Client: The target is a bacterial GxxExxY protein: MTNNTEIIYKDLSYKIMGMAFKIFNELNYGMKEKYYQRAFITELETNNIKYEKEKFITLSYKNQIIGKYFIDLLIDDKIIIELKTRPALGYIHIKQVMEYLNKLNKKLAIIIYFTKDGVKYRRVVNPNI

The starting antibody Fv is: VH: QVQLQESGPGLVKPSETLSLTCTVSGFSISGRMLHWVRQAPGKGLEWLGVILDPEFAFYNTPFTSRLTISVDTSKNQFSLKLSSVTAADTAVYYCARDGPKTKQHWGQGTLVTVSS VL: EIVLTQSPDFQSVTPKEKVTITCRASQSVHNRLHWYQQKPDQSPKLLIKHATTLQSGIPSRFSGSGSGTDFTLTINSLEAEDAATYYCQQILDYPYTFGQGTKLEIK

Folding the sequences together gives this model.
Amino acid sequence: MTNNTEIIYKDLSYKIMGMAFKIFNELNYGMKEKYYQRAFITELETNNIKYEKEKFITLSYKNQIIGKYFIDLLIDDKIIIELKTRPALGYIHIKQVMEYLNKLNKKLAIIIYFTKDGVKYRRVVNPNI
Amino acid sequence: QVQLQESGPGLVKPSETLSLTCTVSGFSISGRMLHWVRQAPGKGLEWLGVILDPEFAFYNTPFTSRLTISVDTSKNQFSLKLSSVTAADTAVYYCARDGPKTKQHWGQGTLVTVSS
Amino acid sequence: EIVLTQSPDFQSVTPKEKVTITCRASQSVHNRLHWYQQKPDQSPKLLIKHATTLQSGIPSRFSGSGSGTDFTLTINSLEAEDAATYYCQQILDYPYTFGQGTKLEIK
């Protein structure tokens, strides 16, 4: 490999995005977020890709759990996936996902938006690893 | 009415690049799976690849080094470039579009002959 | 890569008879298999989606069955217009692949 600017998890992330576009092609826009999540899980299972769904992360204050956050998918113990149907205020979604990346010590998250105008996405890279 | 039409040169010289465009009318290609399939004379169907988004395409294994599929949503077109062609690339080339609850739509096909 | 093998390669059939065409996948494709009809000098036409779902406008004499690795396309009471080449295609994983085709002729 002579290129030192490679995309993190290029092959896996490319396959994941392929699944997102395939799902959109079949279901179109306007579904509930959980329906897109279930379709994604179906694609992962039929392709024998390991995943965890609805993994939660705790927020602690002075050794007390004060909150729980749920991520939609963690694929192959590598890539955090968040599924959205509304792209508005994407910086809020990036901030949330950055917290997940740090808490789980993961390198990459992808926020996927199933919108009227098609599939949109954001790659979020953990700056601390 | 949805319609796909392949266009491009019918004759290409060996070692050159085969270039085809599929023009789509009756619906937007944005967010759709857009395929190229070919069929050599007297032979079966061969899936070449699919483009899902300007940045996401998947190619059949023998073609990964010389096939590029691209999309131009502003023109409602998608294209195929196959470099370094030989006589083995002589075929009818079809473009096709997948849709959710609707039938697939295929172009009529265009014959490309690779000959000196 | 998932290889699809169709059987038979060629079949000559009397009108009104039942025809079966098989497609065997080299590994499980679940229900992610399509059937196509291609008449001479025409583009392929999708008959059956996801192994069993008959597409609108396709005559009810066509049906599909199977899952996993073994699939069948059935034509009940063959008609002259059904003379064509038939292909299976898996759409589980890239690259998508076609079977080699089954040519049907009318006696």

Where do they meet?

Consultant: Mostly along the target's helices. Numbering each chain sequentially, heavy-chain Leu52, Phe56 and Phe58 cover a largely hydrophobic patch formed by target Tyr14, Met17, Gly18, Phe21 and Tyr121. Heavy-chain Arg32 and Met33 hydrogen-bond to target Asn25, while light-chain Arg32 and Lys49 form salt bridges with target Glu43 and Glu26, respectively. All structures and binding outcomes here are predicted, not measured.

Client: Will heavy-chain Gly31→Leu + heavy-chain Asp53→Trp + light-chain Arg32→Gly let the antibody engage the target more strongly?

Consultant: No, far less strongly, by prediction. Originally, heavy-chain Gly31 grazes target Phe24 and Asn25, heavy-chain Asp53 rests against target Phe21, and light-chain Arg32 pairs with target Glu43. The variant cannot be placed reliably, so no replacement can be singled out. The starting design remains the current lead.

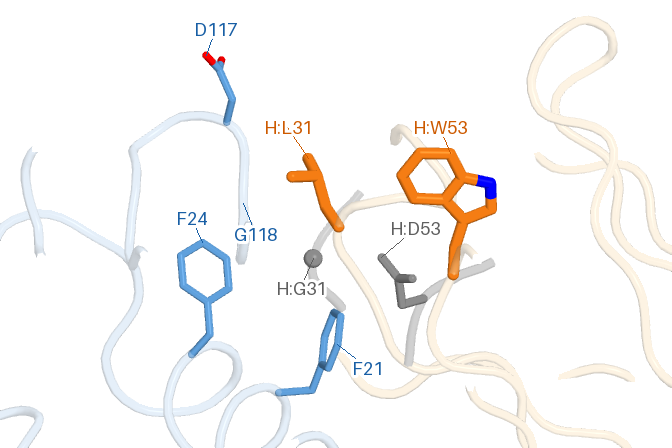
Heavy-chain Gly31→Leu + Asp53→Trp near target Phe21, Phe24, Asp117 and Gly118, with old side chains gray, new ones orange and target residues blue. The close-ups each come from a single predicted structure, whose polar contacts are dashed; the text counts only contacts that most of the models share.

Client: Is heavy-chain Ser30→Met + light-chain Gln55→Leu a stronger binder, a weaker binder, or no change?

Consultant: A stronger binder in the prediction, and it becomes the current lead. Heavy-chain Ser30 has no lasting contact, whereas the longer methionine reaches target Asp117. That may explain the gain, since light-chain position 55 has no steady partner either way, but this trial does not separate them.

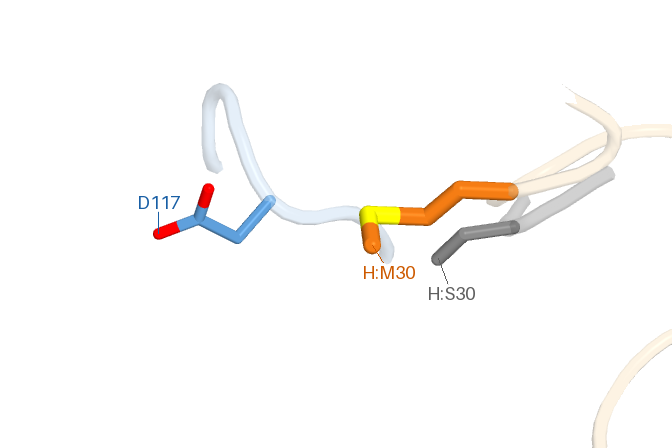
Heavy-chain Ser30→Met beside target Asp117.

Client: Would light-chain Arg32→Tyr strengthen the grip?

Consultant: No, it weakens the predicted grip. Tyrosine removes a positive charge near target Lys22 and leans on target Thr46, and heavy-chain Thr102 gains a hydrogen bond to target Glu26. In this setting, those changes apparently fail to repay the lost salt bridge to target Glu43.

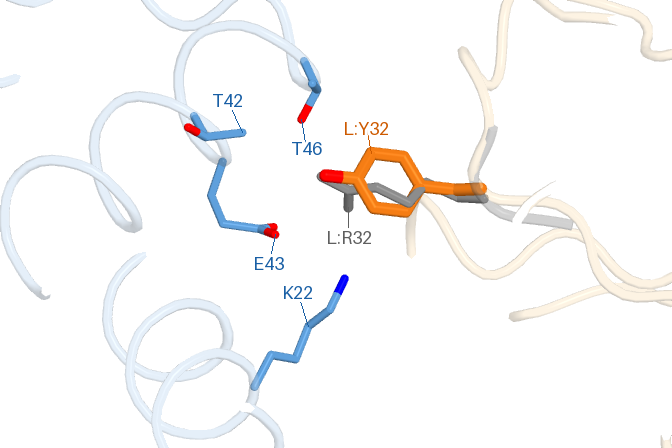
Light-chain Arg32→Tyr among target Lys22, Thr42, Glu43 and Thr46.

Client: How should heavy-chain Arg32→Lys + Met33→Leu + Thr102→Ile rank against the current lead?

Consultant: Far below it in predicted binding. In the lead, heavy-chain Arg32 hydrogen-bonds to target Asn25 and Asn28, heavy-chain Met33 lies against target Lys22 and Asn25, and heavy-chain Thr102 brushes target Glu26. Although the first two replacements are conservative, no dependable pose emerges to explain the drop.

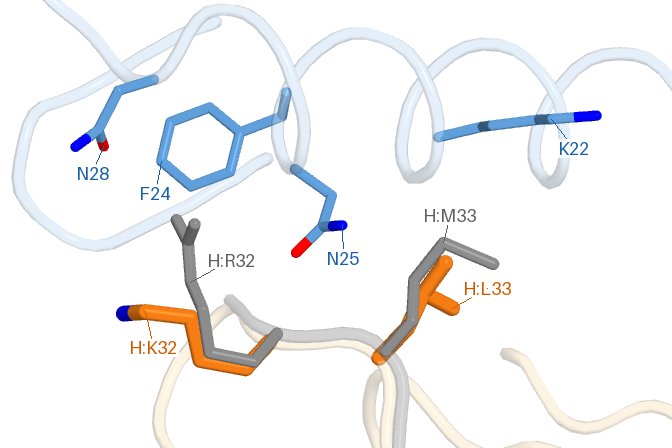
Heavy-chain Arg32→Lys + Met33→Leu, laid onto the earlier pose, near target Lys22, Phe24, Asn25 and Asn28.

Client: Does heavy-chain Met30→Ser + light-chain Arg32→Tyr weaken binding?

Consultant: Yes, predicted binding falls sharply. The tyrosine trades the salt bridge with target Glu43 for a hydrogen bond and meets target Thr46, but the serine hardly reaches target Asp117. Backbone hydrogen bonds from heavy-chain Met33 to target Asn25 and heavy-chain Ala57 to target Tyr14 also disappear. The drop exceeds that for tyrosine alone, suggesting that heavy-chain Met30 helps this lead.

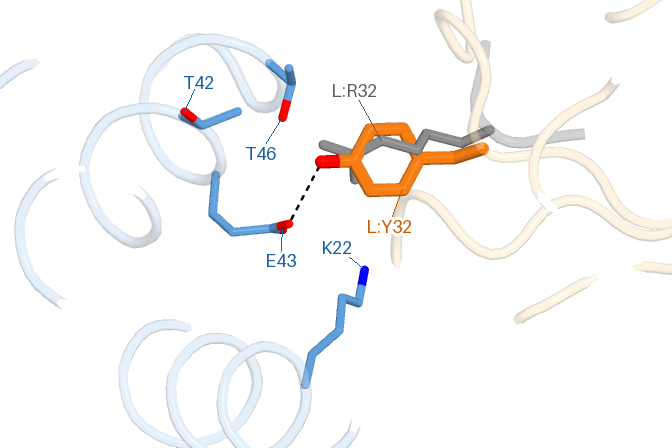
Light-chain Arg32→Tyr with target Lys22, Thr42, Glu43 and Thr46.

Client: What does heavy-chain Arg32→Gly + light-chain Asp93→Ala do to binding?

Consultant: It is predicted to impair binding severely. Glycine gives up the arginine's hydrogen bonds to target Asn25 and Asn28, and alanine loses a salt bridge to target Lys15. Heavy-chain Met30 and Met33 also shed contacts. Either replacement could be responsible.

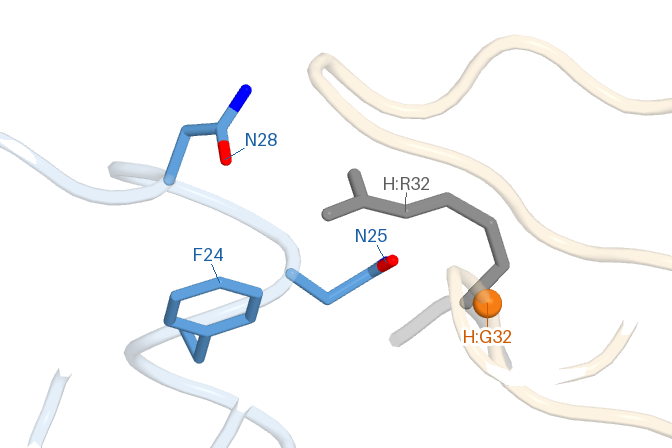
Heavy-chain Arg32→Gly near target Phe24, Asn25 and Asn28.

Client: Will heavy-chain Leu34→Asn + heavy-chain Asp53→Ser + light-chain Arg32→Tyr make the antibody engage more strongly?

Consultant: Yes, more strongly as modelled, making this the current lead. Heavy-chain position 53 moves from target Phe21 to a hydrogen bond with target Tyr121. Light-chain Tyr32 hydrogen-bonds to target Glu43 and lies against it and Thr46, without arginine's charge near target Lys22. Heavy-chain position 34 makes no steady contact before or after.

The neighboring loop seems to resettle: heavy-chain Gly31 gains a backbone hydrogen bond with target Val119, and heavy-chain Arg32 and Met33 meet target Phe24 and Phe21 while losing hydrogen bonds to target Asn25. Heavy-chain Met30 leaves target Asp117. Since the tyrosine hurts alone, its effect may depend on its companions.

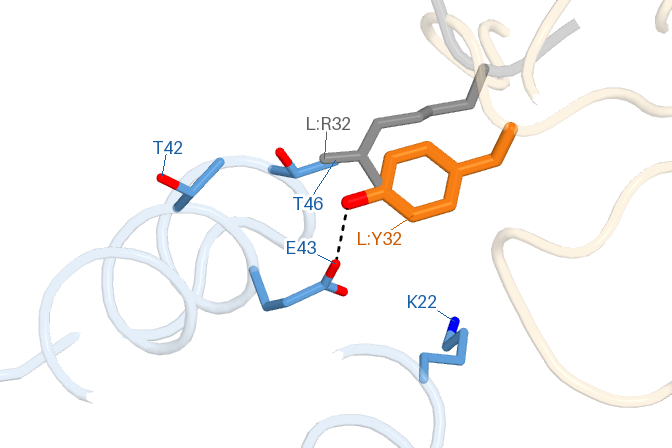
Light-chain Arg32→Tyr beside target Lys22, Thr42, Glu43 and Thr46.

Client: Sort heavy-chain Thr102→Gly: stronger, weaker, or no change?

Consultant: Stronger, by prediction, and it is carried into the current lead. Threonine hydrogen-bonds to target Glu26 and, backbone to backbone, to target Asn25, which glycine only skims. These losses do not explain the gain, though glycine's flexibility might relieve strain in the loop.

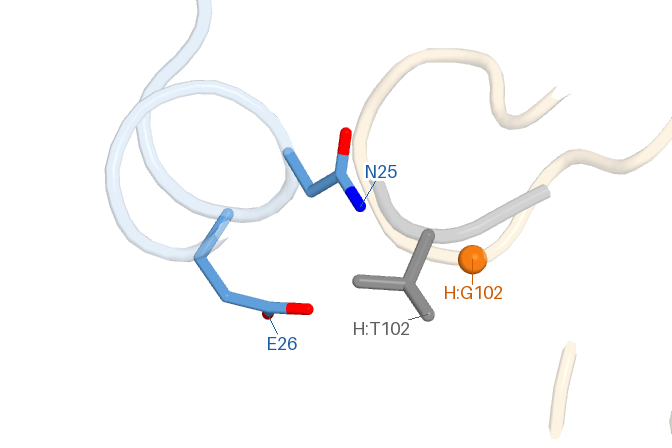
Heavy-chain Thr102→Gly near target Asn25 and Glu26.

Client: Would heavy-chain Arg32→Gln tighten the grip?

Consultant: No, the computed grip is far weaker. Glutamine still rests on target Phe24 but loses the hydrogen bond to target Asn28. Heavy-chain Asp98 also loses its hydrogen bond to target Asn25, and light-chain Tyr32 its packing against target Glu43. This lone replacement suggests that arginine's reach or charged tip matters beyond simple packing.

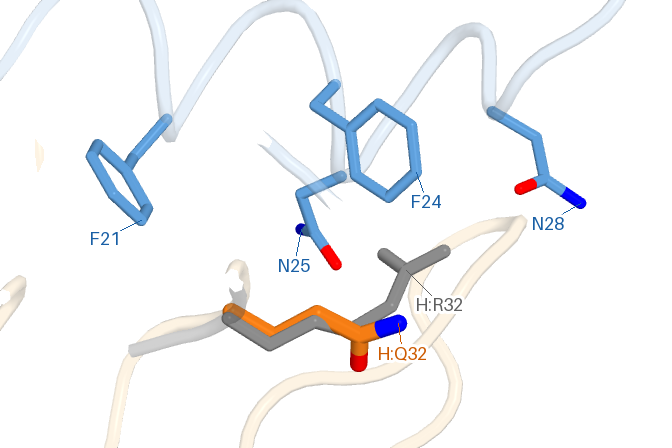
Heavy-chain Arg32→Gln among target Phe21, Phe24, Asn25 and Asn28.

Client: Where does heavy-chain Glu55→Tyr + heavy-chain Asp98→Ser + light-chain Lys49→Arg rank against the current lead?

Consultant: Far below it in expected binding. Heavy-chain Tyr55 keeps the backbone hydrogen bond to target Tyr14 but lacks glutamate's bond to target Tyr121. Heavy-chain Ser98 holds target Asn25 through its backbone, without aspartate's packing, while light-chain Arg49 preserves the salt bridge to target Glu26. Heavy-chain Gly31 also loses its bond with target Val119, so the damage may have several sources.

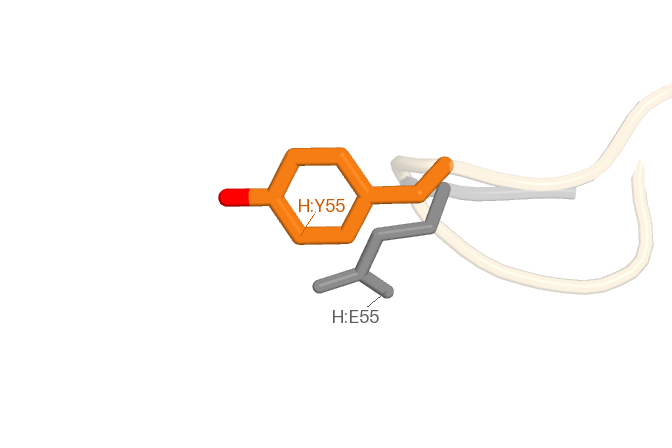
Heavy-chain Glu55→Tyr, with the old binder laid onto the new pose and no target residue close enough to draw.

Client: Does heavy-chain Arg32→Val + light-chain His30→Thr + light-chain Tyr96→Glu weaken binding?

Consultant: Yes, greatly, in the prediction. Valine keeps contact with target Phe24, but its side chain cannot hydrogen-bond to target Asn28. Light-chain position 30 loses target Thr46, and light-chain position 96 its faint contact with target Lys22. Heavy-chain Asp98 also releases target Asn25. New packing elsewhere apparently does not compensate.

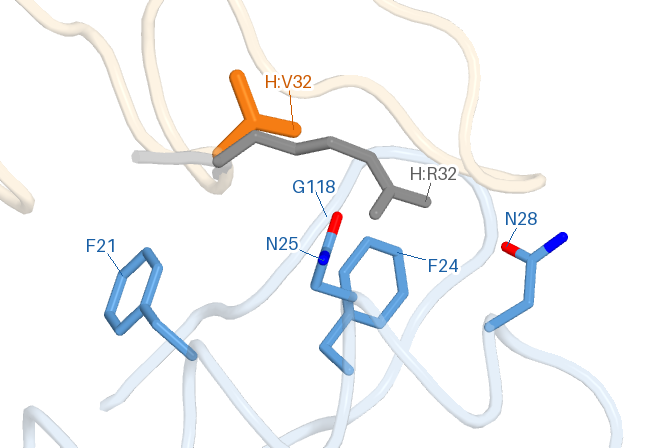
Heavy-chain Arg32→Val near target Phe21, Phe24, Asn25 and Asn28.

Client: Explain what heavy-chain Arg32→Met + Phe56→Val does to binding.

Consultant: It greatly impairs modelled binding. Methionine likewise retains target Phe24 without the bond to Asn28. The ring of heavy-chain Phe56 spans target Ile7, Ser13, Tyr14, Met17, Tyr121 and Arg123, of which the smaller valine keeps only Tyr14. Both losses plausibly matter, but this trial cannot apportion them.

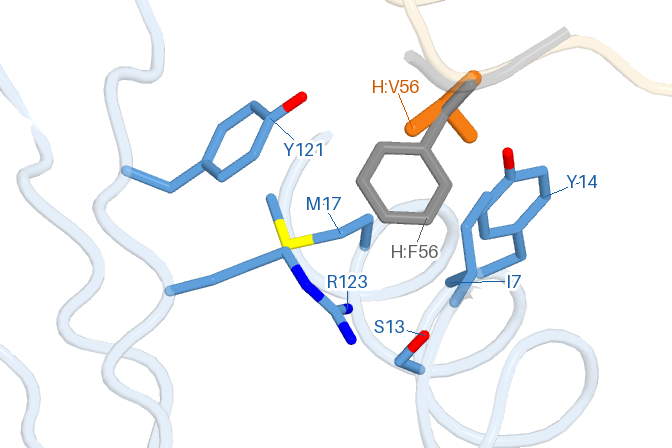
Heavy-chain Phe56→Val among target Ile7, Ser13, Tyr14, Met17, Tyr121 and Arg123.

Client: Which bin takes heavy-chain Leu52→Phe + light-chain Tyr94→Glu: stronger, weaker, or unchanged?

Consultant: Weaker, as predicted. Phenylalanine keeps target Phe21 but exchanges leucine's contact with target Met17 for Gly18. Light-chain Tyr94 covers target Gly18, whereas glutamate merely grazes target Tyr14. A charge may suit this nonpolar patch poorly, though its effect is not isolated.

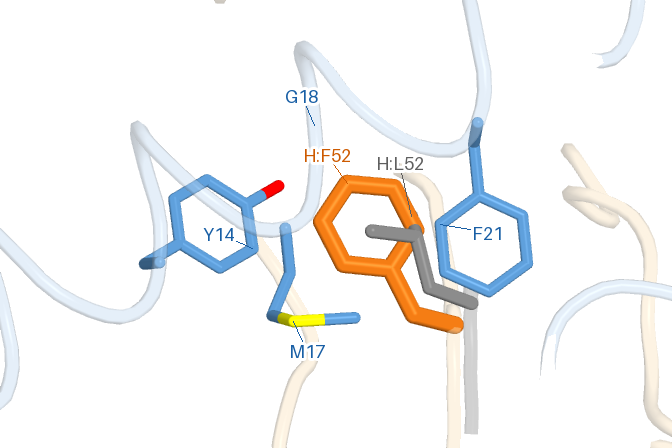
Heavy-chain Leu52→Phe beside target Tyr14, Met17, Gly18 and Phe21.

Client: Would heavy-chain Lys101→Tyr strengthen the hold on the target?

Consultant: No, predicted binding stays roughly where it is, and the current lead keeps lysine. Both residues make a backbone hydrogen bond with target Asn25, which may be what counts here. The ring adds packing against target Glu26, Leu27 and Asn28 with no evident benefit.

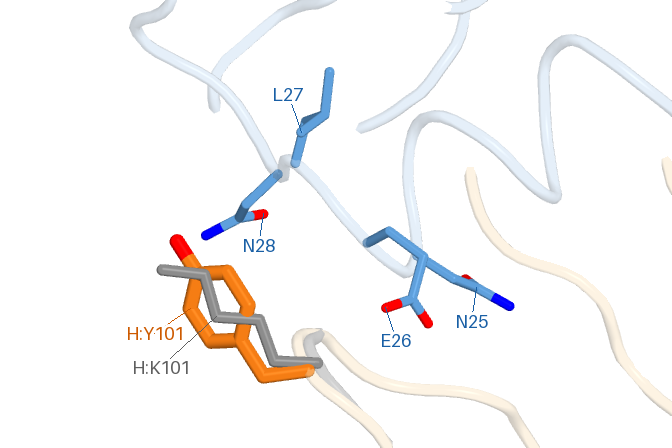
Heavy-chain Lys101→Tyr alongside target Asn25, Glu26, Leu27 and Asn28.

Client: How does heavy-chain Leu52→Ser + heavy-chain Glu55→Phe + light-chain Tyr32→Leu rank against the current lead?

Consultant: Far below it in computed binding. Serine keeps target Phe21 but loses Met17, and phenylalanine forfeits glutamate's hydrogen bond to target Tyr121. Light-chain Leu32 loses target Glu43 and scarcely reaches Thr46. Packing and polar contacts suffer together, so no single cause stands out.

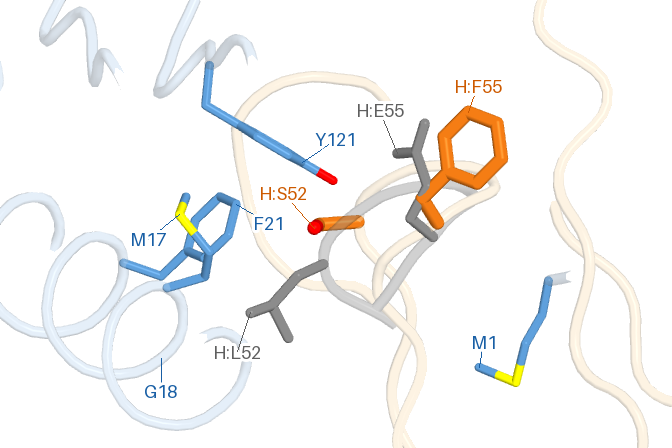
Heavy-chain Leu52→Ser + Glu55→Phe near target Met17, Gly18, Phe21 and Tyr121.

Client: Does heavy-chain Ser53→Asp weaken binding?

Consultant: Yes, it is predicted to. Either residue touches and hydrogen-bonds to target Tyr121, but with aspartate, heavy-chain Glu55 loses its own bond to that tyrosine. The nearby carboxylates may repel each other, whereas neutral serine can share the partner. This reversal supports a role for serine in the earlier combined gain.

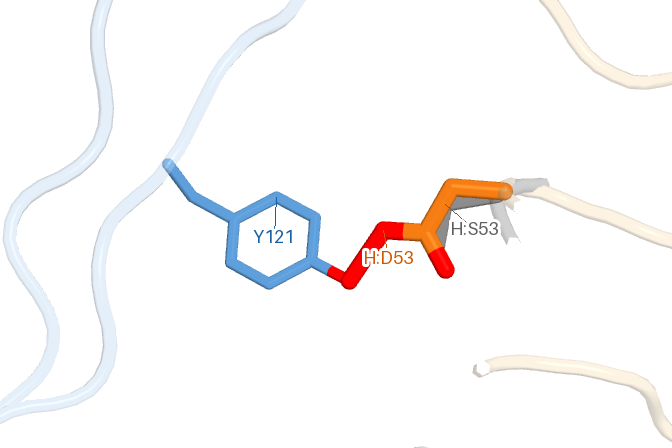
Heavy-chain Ser53→Asp beside target Tyr121.

Client: What does heavy-chain Gly31→Gln do to binding?

Consultant: It sharply impairs predicted binding. Glutamine lies against target Asp117 and Gly118, but glycine's backbone hydrogen bond with target Val119 is gone, and heavy-chain Met33, Phe56 and Pro100 lose some packing. A side chain here probably keeps the loop from closely approaching the target's strand.

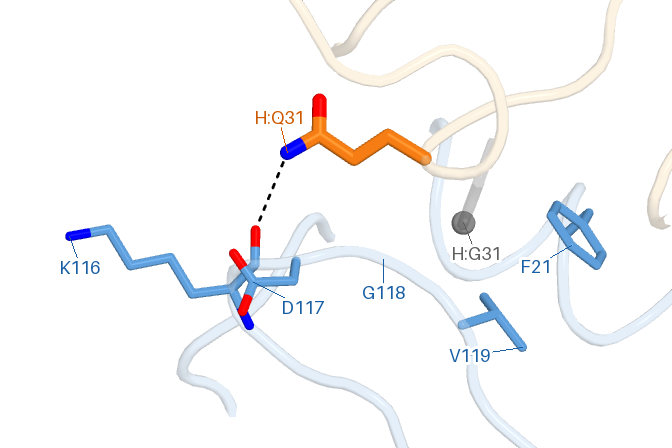
Heavy-chain Gly31→Gln near target Phe21, Asp117, Gly118 and Val119.

Client: Which design is best overall?

Consultant: The lead established by heavy-chain Thr102→Gly, which also carries heavy-chain Ser30→Met + Leu34→Asn + Asp53→Ser and light-chain Arg32→Tyr + Gln55→Leu. It is predicted to bind far better than the start, with a confidently modelled interface.

Its sequence is: VH: QVQLQESGPGLVKPSETLSLTCTVSGFSIMGRMNHWVRQAPGKGLEWLGVILSPEFAFYNTPFTSRLTISVDTSKNQFSLKLSSVTAADTAVYYCARDGPKGKQHWGQGTLVTVSS VL: EIVLTQSPDFQSVTPKEKVTITCRASQSVHNYLHWYQQKPDQSPKLLIKHATTLLSGIPSRFSGSGSGTDFTLTINSLEAEDAATYYCQQILDYPYTFGQGTKLEIK

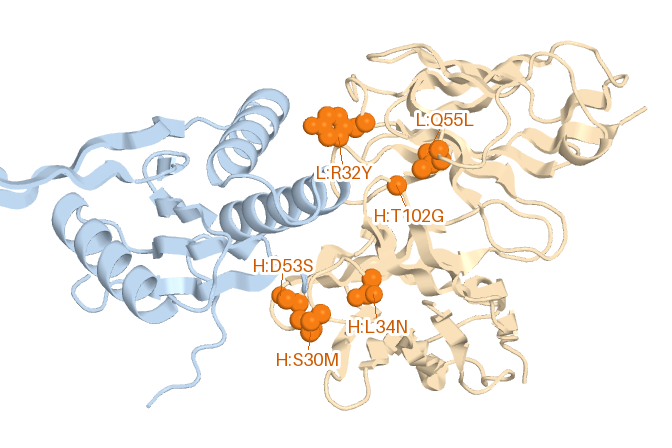
The final complex, with the target pale blue, the binder pale orange and side chains that differ from the start as orange spheres.

Client: What does this target want from a binder?

Consultant: The predictions most clearly favor four heavy-chain residues, each supported by a lone replacement. Gly31 lets the backbone meet target Val119. Arg32 lies on target Phe24 while reaching Asn28, and every variant replacing it fares far worse. Small, neutral Ser53 shares target Tyr121 with heavy-chain Glu55. Gly102 outperforms threonine, for reasons the contacts leave open.

Less directly, the combined trials favor hydrophobic heavy-chain Leu52 and aromatic Phe56 over the patch around target Met17, and hydrogen-bonding heavy-chain Glu55 and Asp98 at target Tyr121 and Asn25. They also favor light-chain Tyr94 over target Gly18. Light-chain Tyr32 suits target Glu43 and Thr46, but appears in an improvement only alongside heavy-chain Asn34 and Ser53.

The predictions argue against bulk at heavy-chain position 31, a negative charge at heavy-chain position 53, and trading these hydrogen bonds for packing alone. Extra contact by itself, as with heavy-chain Tyr101, need not improve predicted binding.